# Fitting a minibinder to the charged helices of a MarR regulator

How does a small protein grip a surface that is mostly polar? This site, on a MarR-family DNA-binding transcriptional regulator from Actinomycetes, mixes acidic and basic side chains with a few nonpolar patches. A binder has to cover those patches while accommodating the charges around them.

Target sequence: MTGTKTAGGAAGEATLVGRWRDLQERYLTTAASIERGLNSEHGLGLSDFEVLDLIAENDDPDSPCRMKDLSKISPMTQSALSRIVDRLEKSGLVTRNSCAEDRRALMVSITDQGHQLHQQAQQTHRRLLRETLGS

Starting minibinder, 87 residues: SEARERLERAAEEYLRALAESHGVPFEEAVRLARLIAREARRQLREGGETLAEIYESLARMLGERERGDLLLGILEAVFIVMYNFEQ

A model of the two together, with the target as the first chain:
Amino acid sequence: MTGTKTAGGAAGEATLVGRWRDLQERYLTTAASIERGLNSEHGLGLSDFEVLDLIAENDDPDSPCRMKDLSKISPMTQSALSRIVDRLEKSGLVTRNSCAEDRRALMVSITDQGHQLHQQAQQTHRRLLRETLGS
Amino acid sequence: SEARERLERAAEEYLRALAESHGVPFEEAVRLARLIAREARRQLREGGETLAEIYESLARMLGERERGDLLLGILEAVFIVMYNFEQ
Repeated sequence: MTGTKTAGGAAGEATLVGRWRDLQERYLTTAASIERGLNSEHGLGLSDFEVLDLIAENDDPDSPCRMKDLSKISPMTQSALSRIVDRLEKSGLVTRNSCAEDRRALMVSITDQGHQLHQQAQQTHRRLLRETLGS
Repeated sequence: SEARERLERAAEEYLRALAESHGVPFEEAVRLARLIAREARRQLREGGETLAEIYESLARMLGERERGDLLLGILEAVFIVMYNFEQ
């Protein structure tokens, strides 16, 4: 009754660092796969999808999504976020409007076309995650 | 060395995907990655700041530029490689 494992089974710094590097490699490989798949199937980058996904999840007529609120929940800077939203707007997926309560604040709303693309892109995203991380 | 090569190859693969999705030649994305790496190394040598603090500073600066979202993806890949193989 013997378990077979490498003789140096005690965790050392090399083993811990090796697992960390494997996780980082897996992240980069997964991100590359998702970037390519979203671009090929929908003409979206991964960052485009992540922002569209955030807007779609916060699309509430009673509590409209503000640009500054997106900045609070996104790891992106305000400039990068604004550029992605501009690209999504030019593609007809979202619109920006001034806020009635604060005319200097910009609201972001997803369009019907944006909802349709988001649903399709979400399926692609979940499939690629399963194919790269799920197993 | 083998783990380093695999991680660098994965970073290159991500860089190619980023470049393609942004309509940018891969050679330009590589040039930008080298510039980001050089600036990060300069700040490490000259500042008393941690890699995390340098990452935040560069992320803020890059987000204010014309291709902020592309540059942020490049920064992420560069820092992963640097963290593992720079000391």

Every structure and outcome here was computed, and none was measured. In each round, a script made one or more swaps in the current lead, the best design up to that point.

At the start, the binder's helix 1 lay along the target from Asp22 to Asn39. Its helix 4 reached the target's Arg21, Gln24, Tyr27 and Leu28, as well as Ile84 and Arg87.

## Round 1: L7F and A11M

Benchmarked against the starting design, the L7F and A11M variant ranked lower for predicted binding. Binder Leu7 had rested against the target's Gln24 and Glu25, while Ala11 only grazed target Leu28. The variant could not be placed reliably, leaving its contacts unknown. A phenyl ring may be too bulky at position 7, but neither swap was tested alone.

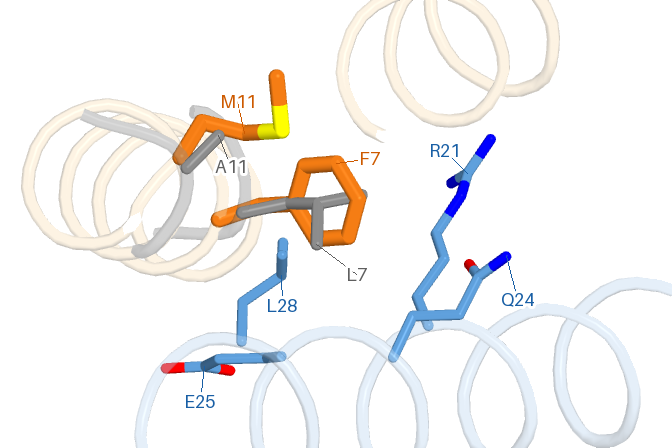
L7F and A11M, overlaid on the earlier pose near target Arg21, Gln24, Glu25 and Leu28, with old side chains gray, new ones orange and target residues blue. In every panel, a dashed line is a polar contact in that particular model; the discussion ignores those that don't recur across predictions.

## Round 2: R6Q

For R6Q, the predicted call was worse. Binder Arg6 had formed salt bridges with the target's Asp22 and Glu25, and with glutamine there the binding geometry became uncertain. Glutamine can hydrogen-bond but carries no charge, which suggests that this acidic patch needs a positive partner.

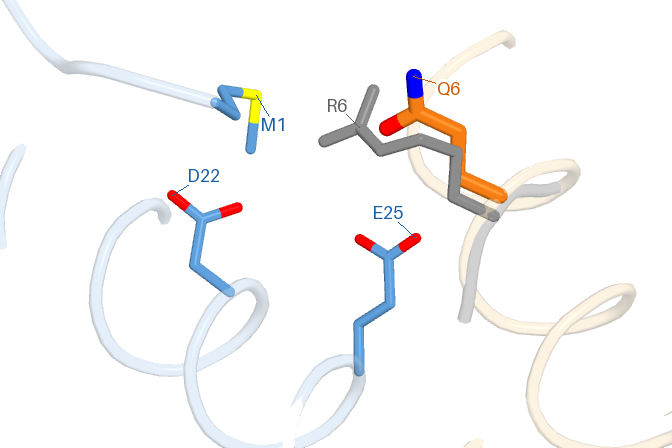
R6Q near target Met1, Asp22 and Glu25.

## Round 3: E64K and L72I

E64K with L72I appeared detrimental to modelled binding. Binder Glu64 had only brushed target Ser79, as Leu72 had target Ala80, yet no dependable pose emerged. Lysine might be unwelcome near target Arg83, although such faint contacts explain little.

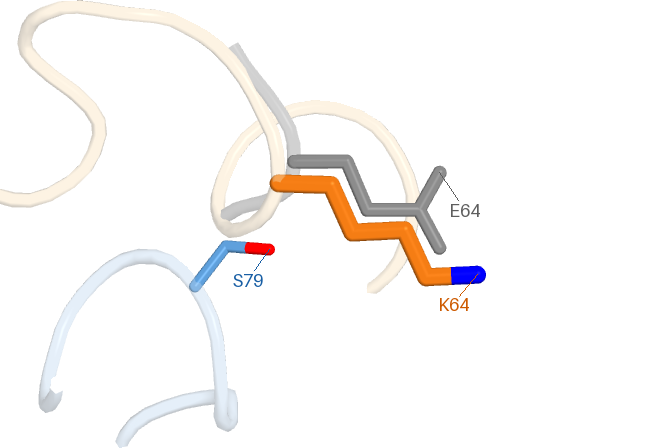
E64K near target Ser79, overlaid on the earlier pose.

## Round 4: A10H and E64H

Against the current lead, A10H with E64H ranked far lower for predicted binding. Binder Ala10 had nestled against the target's Glu25 and Leu28, where a histidine ring might not fit. The acid at binder position 64, beside target Ser79, disappeared too. With the variant's placement unresolved, the two effects could not be separated.

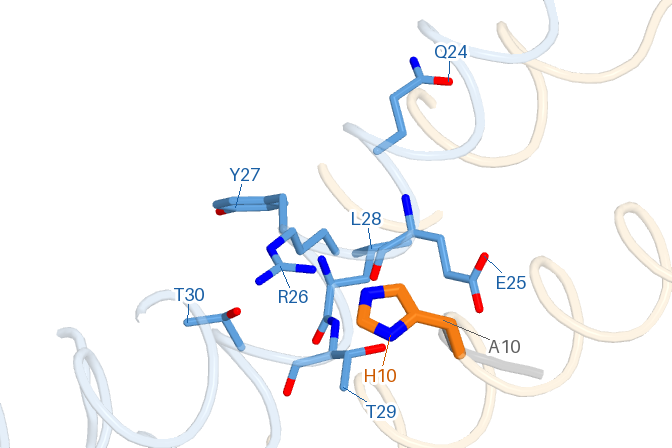
A10H overlaid on the earlier pose, beside target residues Gln24 through Thr30.

## Round 5: G63A, E66P and L72R

The computed call on G63A, E66P and L72R was far worse. Binder Gly63 and Glu66 had no consistent target contacts, and Leu72 just reached target Ala80. The variant had no trustworthy pose. Replacing glycine and introducing proline both restrict the backbone, so the end of helix 3 and the following loop may have been strained.

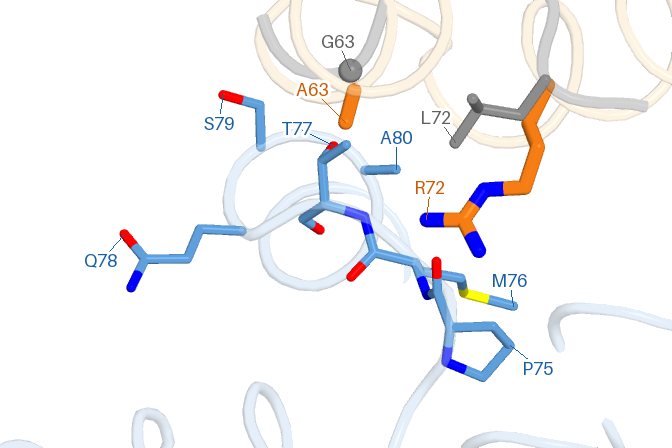
L72R and G63A overlaid on the earlier pose, near target residues Pro75 through Ala80.

## Round 6: E56R, R67N and N84H

Together, E56R, R67N and N84H looked harmful to predicted binding, and the complex was poorly defined. Of the original binder residues, only Asn84 had steadily engaged the target, hydrogen-bonding to Arg21 and Gln24. Histidine may not reproduce that amide's geometry, though the other swaps could also have contributed.

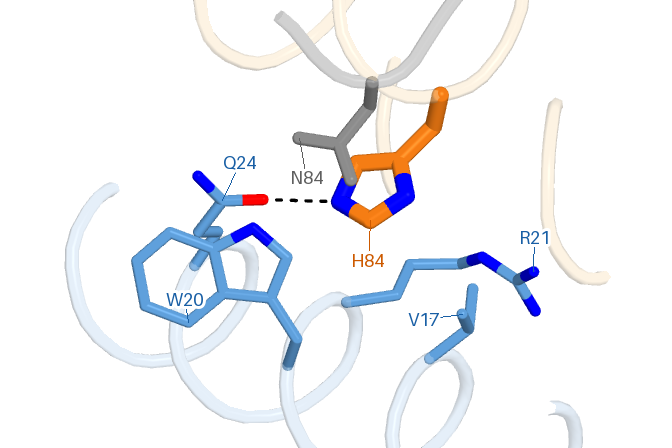
N84H near target Val17, Trp20, Arg21 and Gln24.

## Round 7: S21L and R65Q

Compared with the current lead, S21L with R65Q ranked lower for modelled binding. Binder Ser21 had hydrogen-bonded to target Glu35 and touched Asn39, while Arg65 skimmed target Arg83. No firm pose was found. Leucine has no hydroxyl to offer Glu35, one plausible cost of this pair.

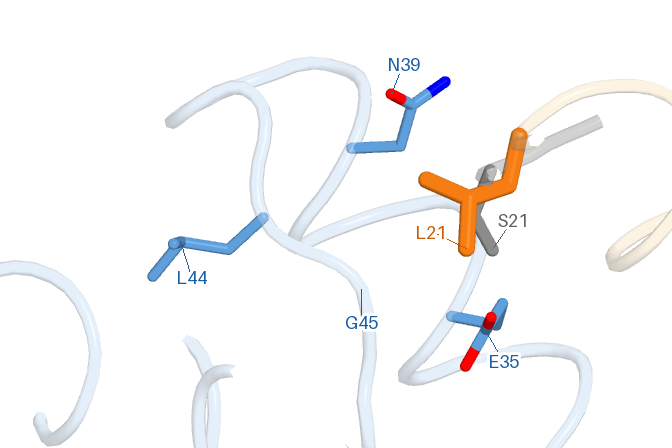
S21L near target Glu35, Asn39, Leu44 and Gly45.

## Round 8: G63D and E76P

For G63D with E76P, the predicted call was worse. Binder Gly63 had no lasting contact, but Glu76 had lain against target Tyr27 and hydrogen-bonded to it. Proline cannot make that side-chain bond and tends to disrupt helices. It was the likelier culprit, though the variant's uncertain placement left this a guess.

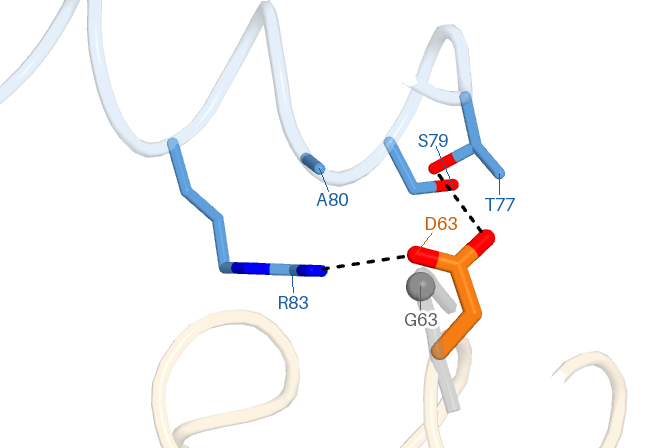
G63D near target Thr77, Ser79, Ala80 and Arg83.

## Round 9: L18N

L18N appeared inconsequential for predicted binding, and the starting design remained the lead. Binder Leu18 had leaned on target Glu35, whereas asparagine scarcely reached it. That packing apparently contributed little.

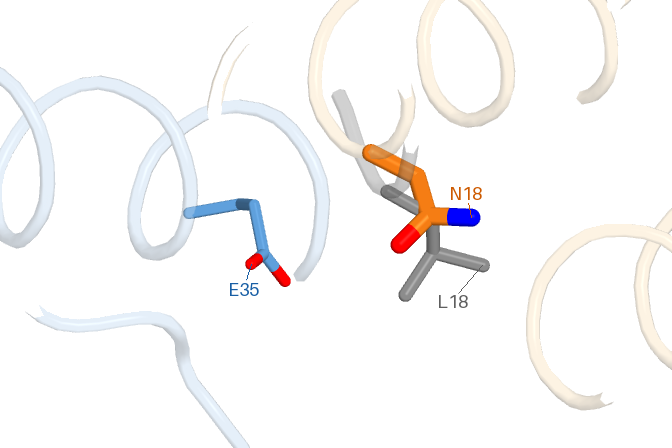
L18N beside target Glu35.

## Round 10: R6H, R65Y and E76L

Set against the current lead, the R6H, R65Y and E76L variant ranked lower for computed binding and had no reliable pose. Histidine, short and mostly neutral, was probably a poor substitute for binder Arg6 at target Asp22 and Glu25. Leucine could not keep Glu76's hydrogen bond to target Tyr27. These losses obscured whatever tyrosine did near target Arg83.

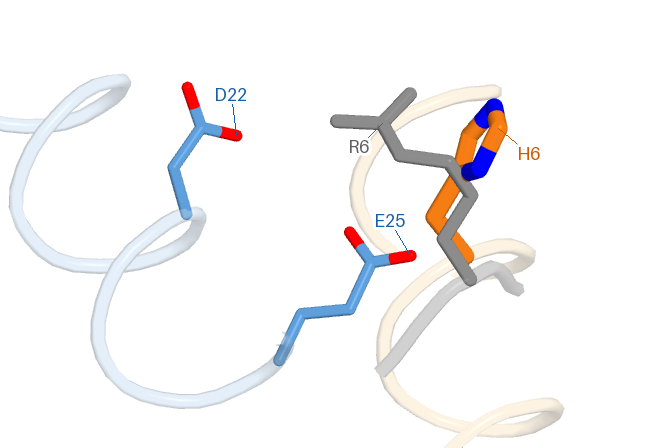
R6H beside target Asp22 and Glu25.

## Round 11: R65M

The predicted call on R65M was far better, and it became the current lead. Like the arginine before it, binder Met65 made only glancing contact with target Arg83, but binder Gly63 gained a backbone hydrogen bond to target Thr77.

Removing a positive charge near Arg83 may have let the loop settle closer. Glutamine and tyrosine had also removed that charge, but their companion swaps could have masked any benefit.

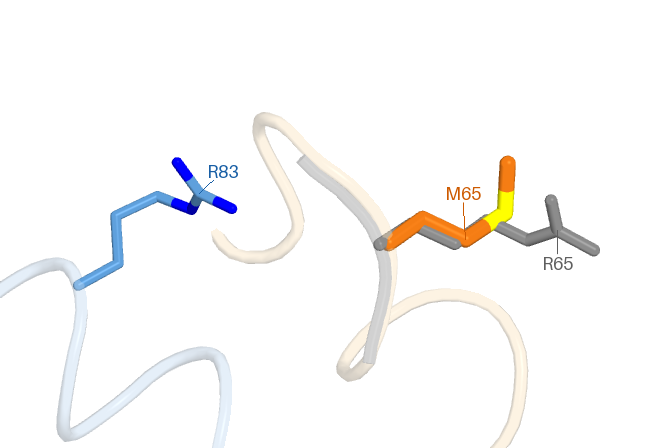
R65M beside target Arg83.

## Round 12: L7I and S21V

L7I with S21V appeared strongly detrimental to predicted binding. Binder Ile7 touched target Arg21 instead of Gln24 and Glu25. Val21 still met the target's Glu35 and Asn39, but lost serine's hydrogen bond. Closer packing of binder Glu13 against target Ala32 did not compensate. Both new residues branch close to the backbone, which suits helices less well and may have added to the cost.

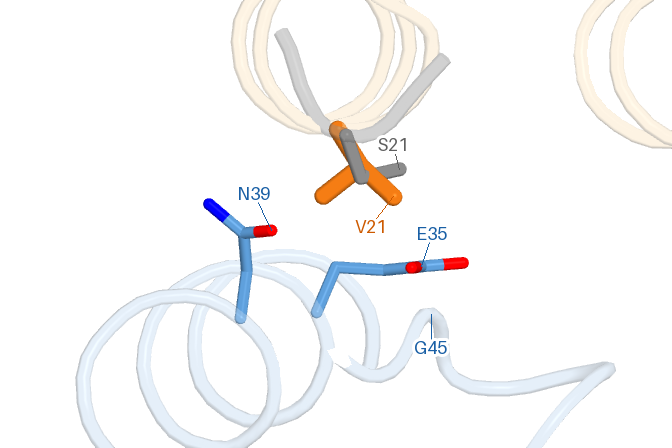
S21V near target Glu35, Asn39 and Gly45.

## Round 13: A10D and S21L

Benchmarked against the current lead, A10D with S21L ranked far lower for predicted binding, with no clear docking arrangement. Aspartate put an acid where binder Ala10 had faced target Glu25 and Leu28, inviting repulsion. Leucine again removed the hydroxyl that bonded to target Glu35. Either could account for the drop.

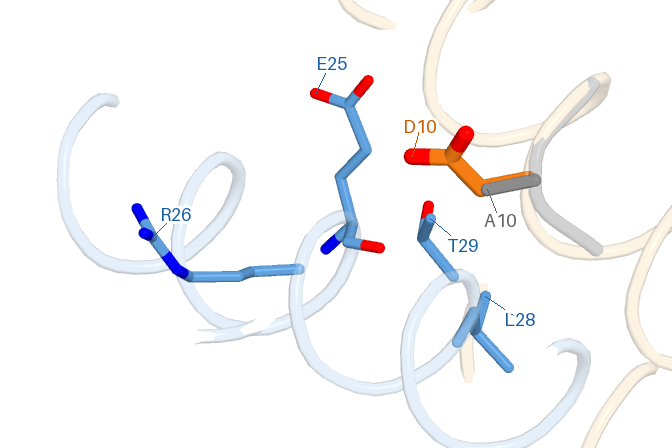
A10D overlaid on the earlier pose, near target Glu25, Arg26, Leu28 and Thr29.

## Round 14: E13D and E66A

For E13D with E66A, the computed call was far worse, and the pose became doubtful. In the current lead, binder Glu13 only lightly touched target Ala32 and Arg36, and Glu66 grazed target Arg83. Shortening one acid and removing the other may have weakened attraction to those arginines, but such slight contacts did not explain so large a loss.

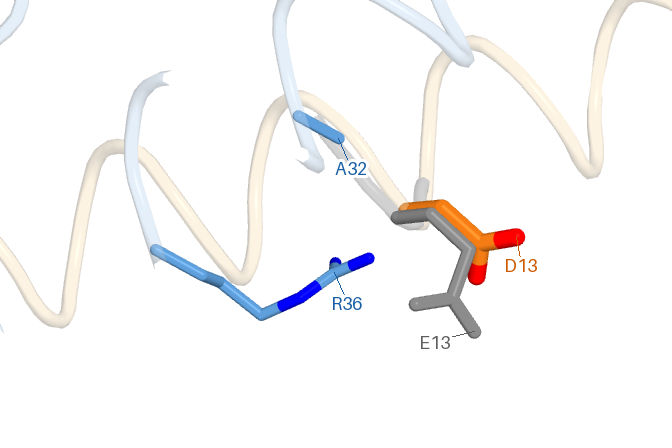
E13D overlaid on the earlier pose, near target Ala32 and Arg36.

## Round 15: L7V

L7V looked unfavorable for modelled binding. Binder Leu7 had fitted against target Gln24 and Glu25, while valine merely brushed Arg21, Glu25 and Leu28. This single swap, in line with the phenylalanine and isoleucine variants, suggested that leucine's particular reach and shape matter here.

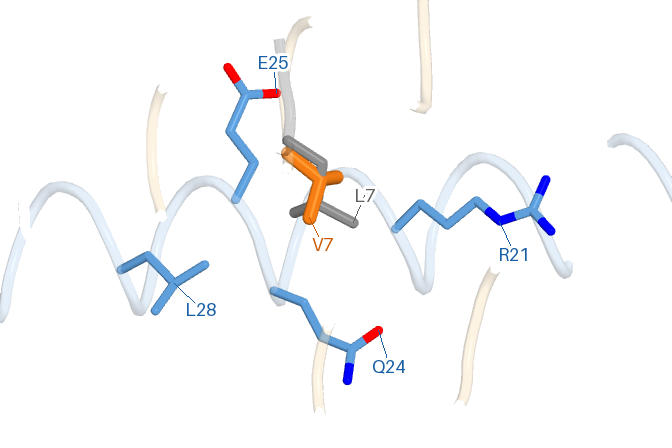
L7V near target Arg21, Gln24, Glu25 and Leu28.

## Round 16: G73R

Measured against nothing but the current lead's model, G73R ranked higher for predicted binding and was carried forward. Binder Gly73 had made no steady contact. Arginine reached across to hydrogen-bond with target Ser47 and form a salt bridge with Glu50, probably exploiting an unused acidic patch. Binder Glu13 and Leu18 also settled against target Ala32 and Glu35, respectively.

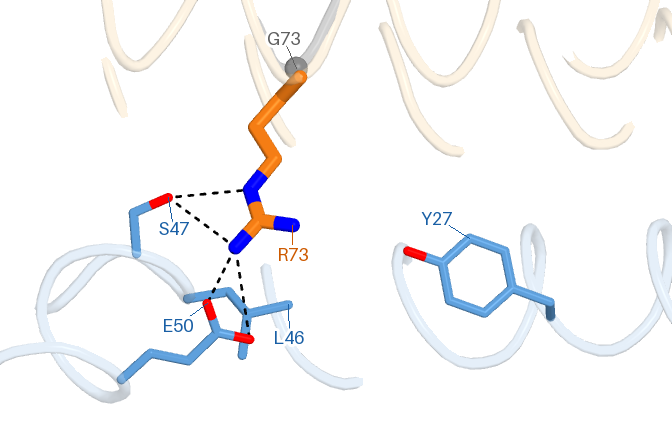
G73R near target Tyr27, Leu46, Ser47 and Glu50.

## Round 17: A11M, L15I and E49R

The predicted call on A11M, L15I and E49R was better, and all three joined the lead. Binder Met11 grazed target Leu28 just as alanine had, and positions 15 and 49 made no steady target contact before or after. Elsewhere, binder Glu64 gained a backbone hydrogen bond to target Arg83.

The contacts did not reveal which swap helped. Methionine was tolerated in this setting, however, which cast more suspicion on L7F in round 1.

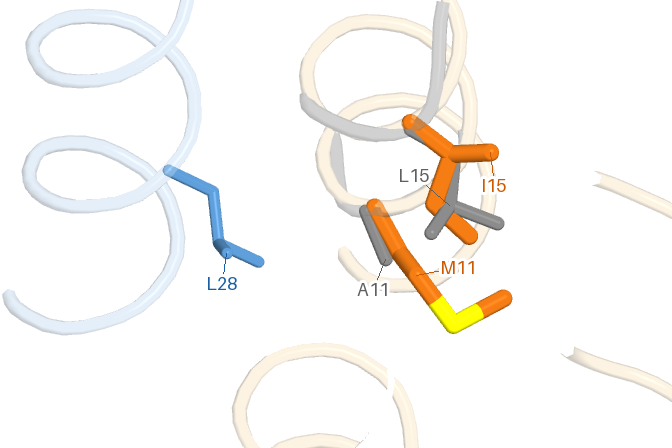
A11M and L15I, shown with target Leu28.

## Round 18: E64D and L75Q

E64D with L75Q appeared beneficial to predicted binding, and both were kept. Binder Asp64 retained glutamate's hydrogen bond to target Ser79 and the backbone bond to Arg83. Neither residue at binder position 75 had a steady target contact. The shorter acid might hold the same arrangement with less flexibility, but the unchanged contacts left the gain unexplained.

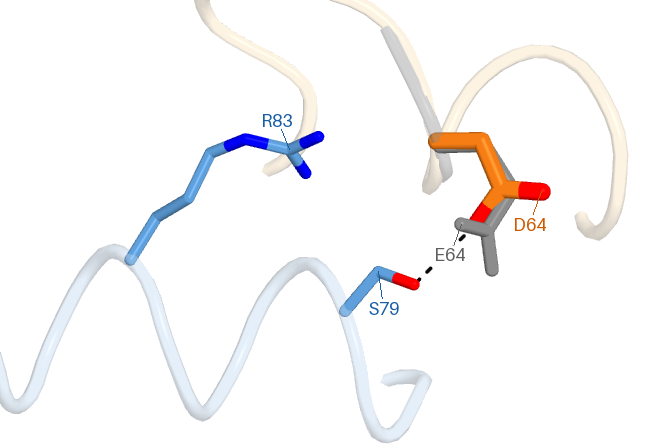
E64D beside target Ser79 and Arg83.

## The resulting design

The best design overall came from round 18 and carried A11M, L15I, E49R, E64D, R65M, G73R and L75Q. It ranked far above the start for predicted binding, with a confidently modelled interface.

Final sequence: SEARERLERAMEEYIRALAESHGVPFEEAVRLARLIAREARRQLREGGRTLAEIYESLARMLGDMERGDLLLRIQEAVFIVMYNFEQ

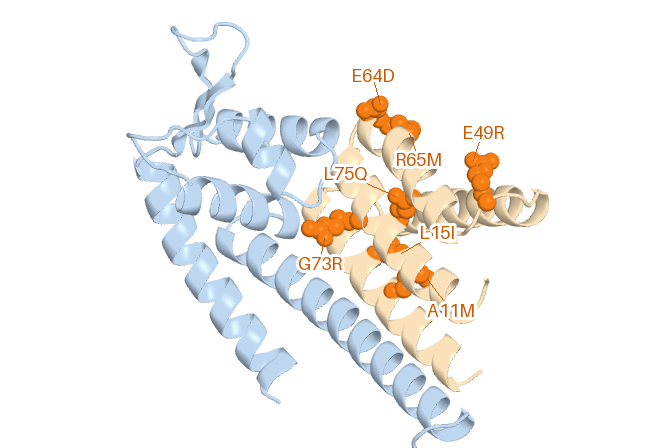
The whole final complex, with the target pale blue, the binder pale orange and side chains that differ from the start as orange spheres.

## What this target wants

On binder helix 1, the predictions favor arginine at 6 for target Asp22 and Glu25, and leucine at 7 against Gln24 and Glu25. Swaps made in combination also point to a small alanine at 10, a serine hydroxyl at 21 for target Glu35, and glutamate at 13 near target Arg36. Position 18 seems more forgiving.

Around the end of helix 3, they favor methionine over arginine at 65, an acid at 64 and probably glycine at 63. In the final model, this stretch formed backbone hydrogen bonds with target Arg83, and Asp64 also bonded to Ser79.

On helix 4, they favor arginine at 73 for target Ser47 and Glu50 and, more tentatively, hydrogen-bonding Glu76 and Asn84 for target Tyr27, Arg21 and Gln24. Binder Tyr14, Ala17, Ile80 and Phe85 supplied packing and Asp69 paired with target Arg87, but these were never varied.

The predictions argue against neutralizing position 6 or reshaping position 7. With less certainty, they also discourage bulk or acid at 10, nonpolar residues at 21, proline at 66 or 76, and positive charge facing target Arg83.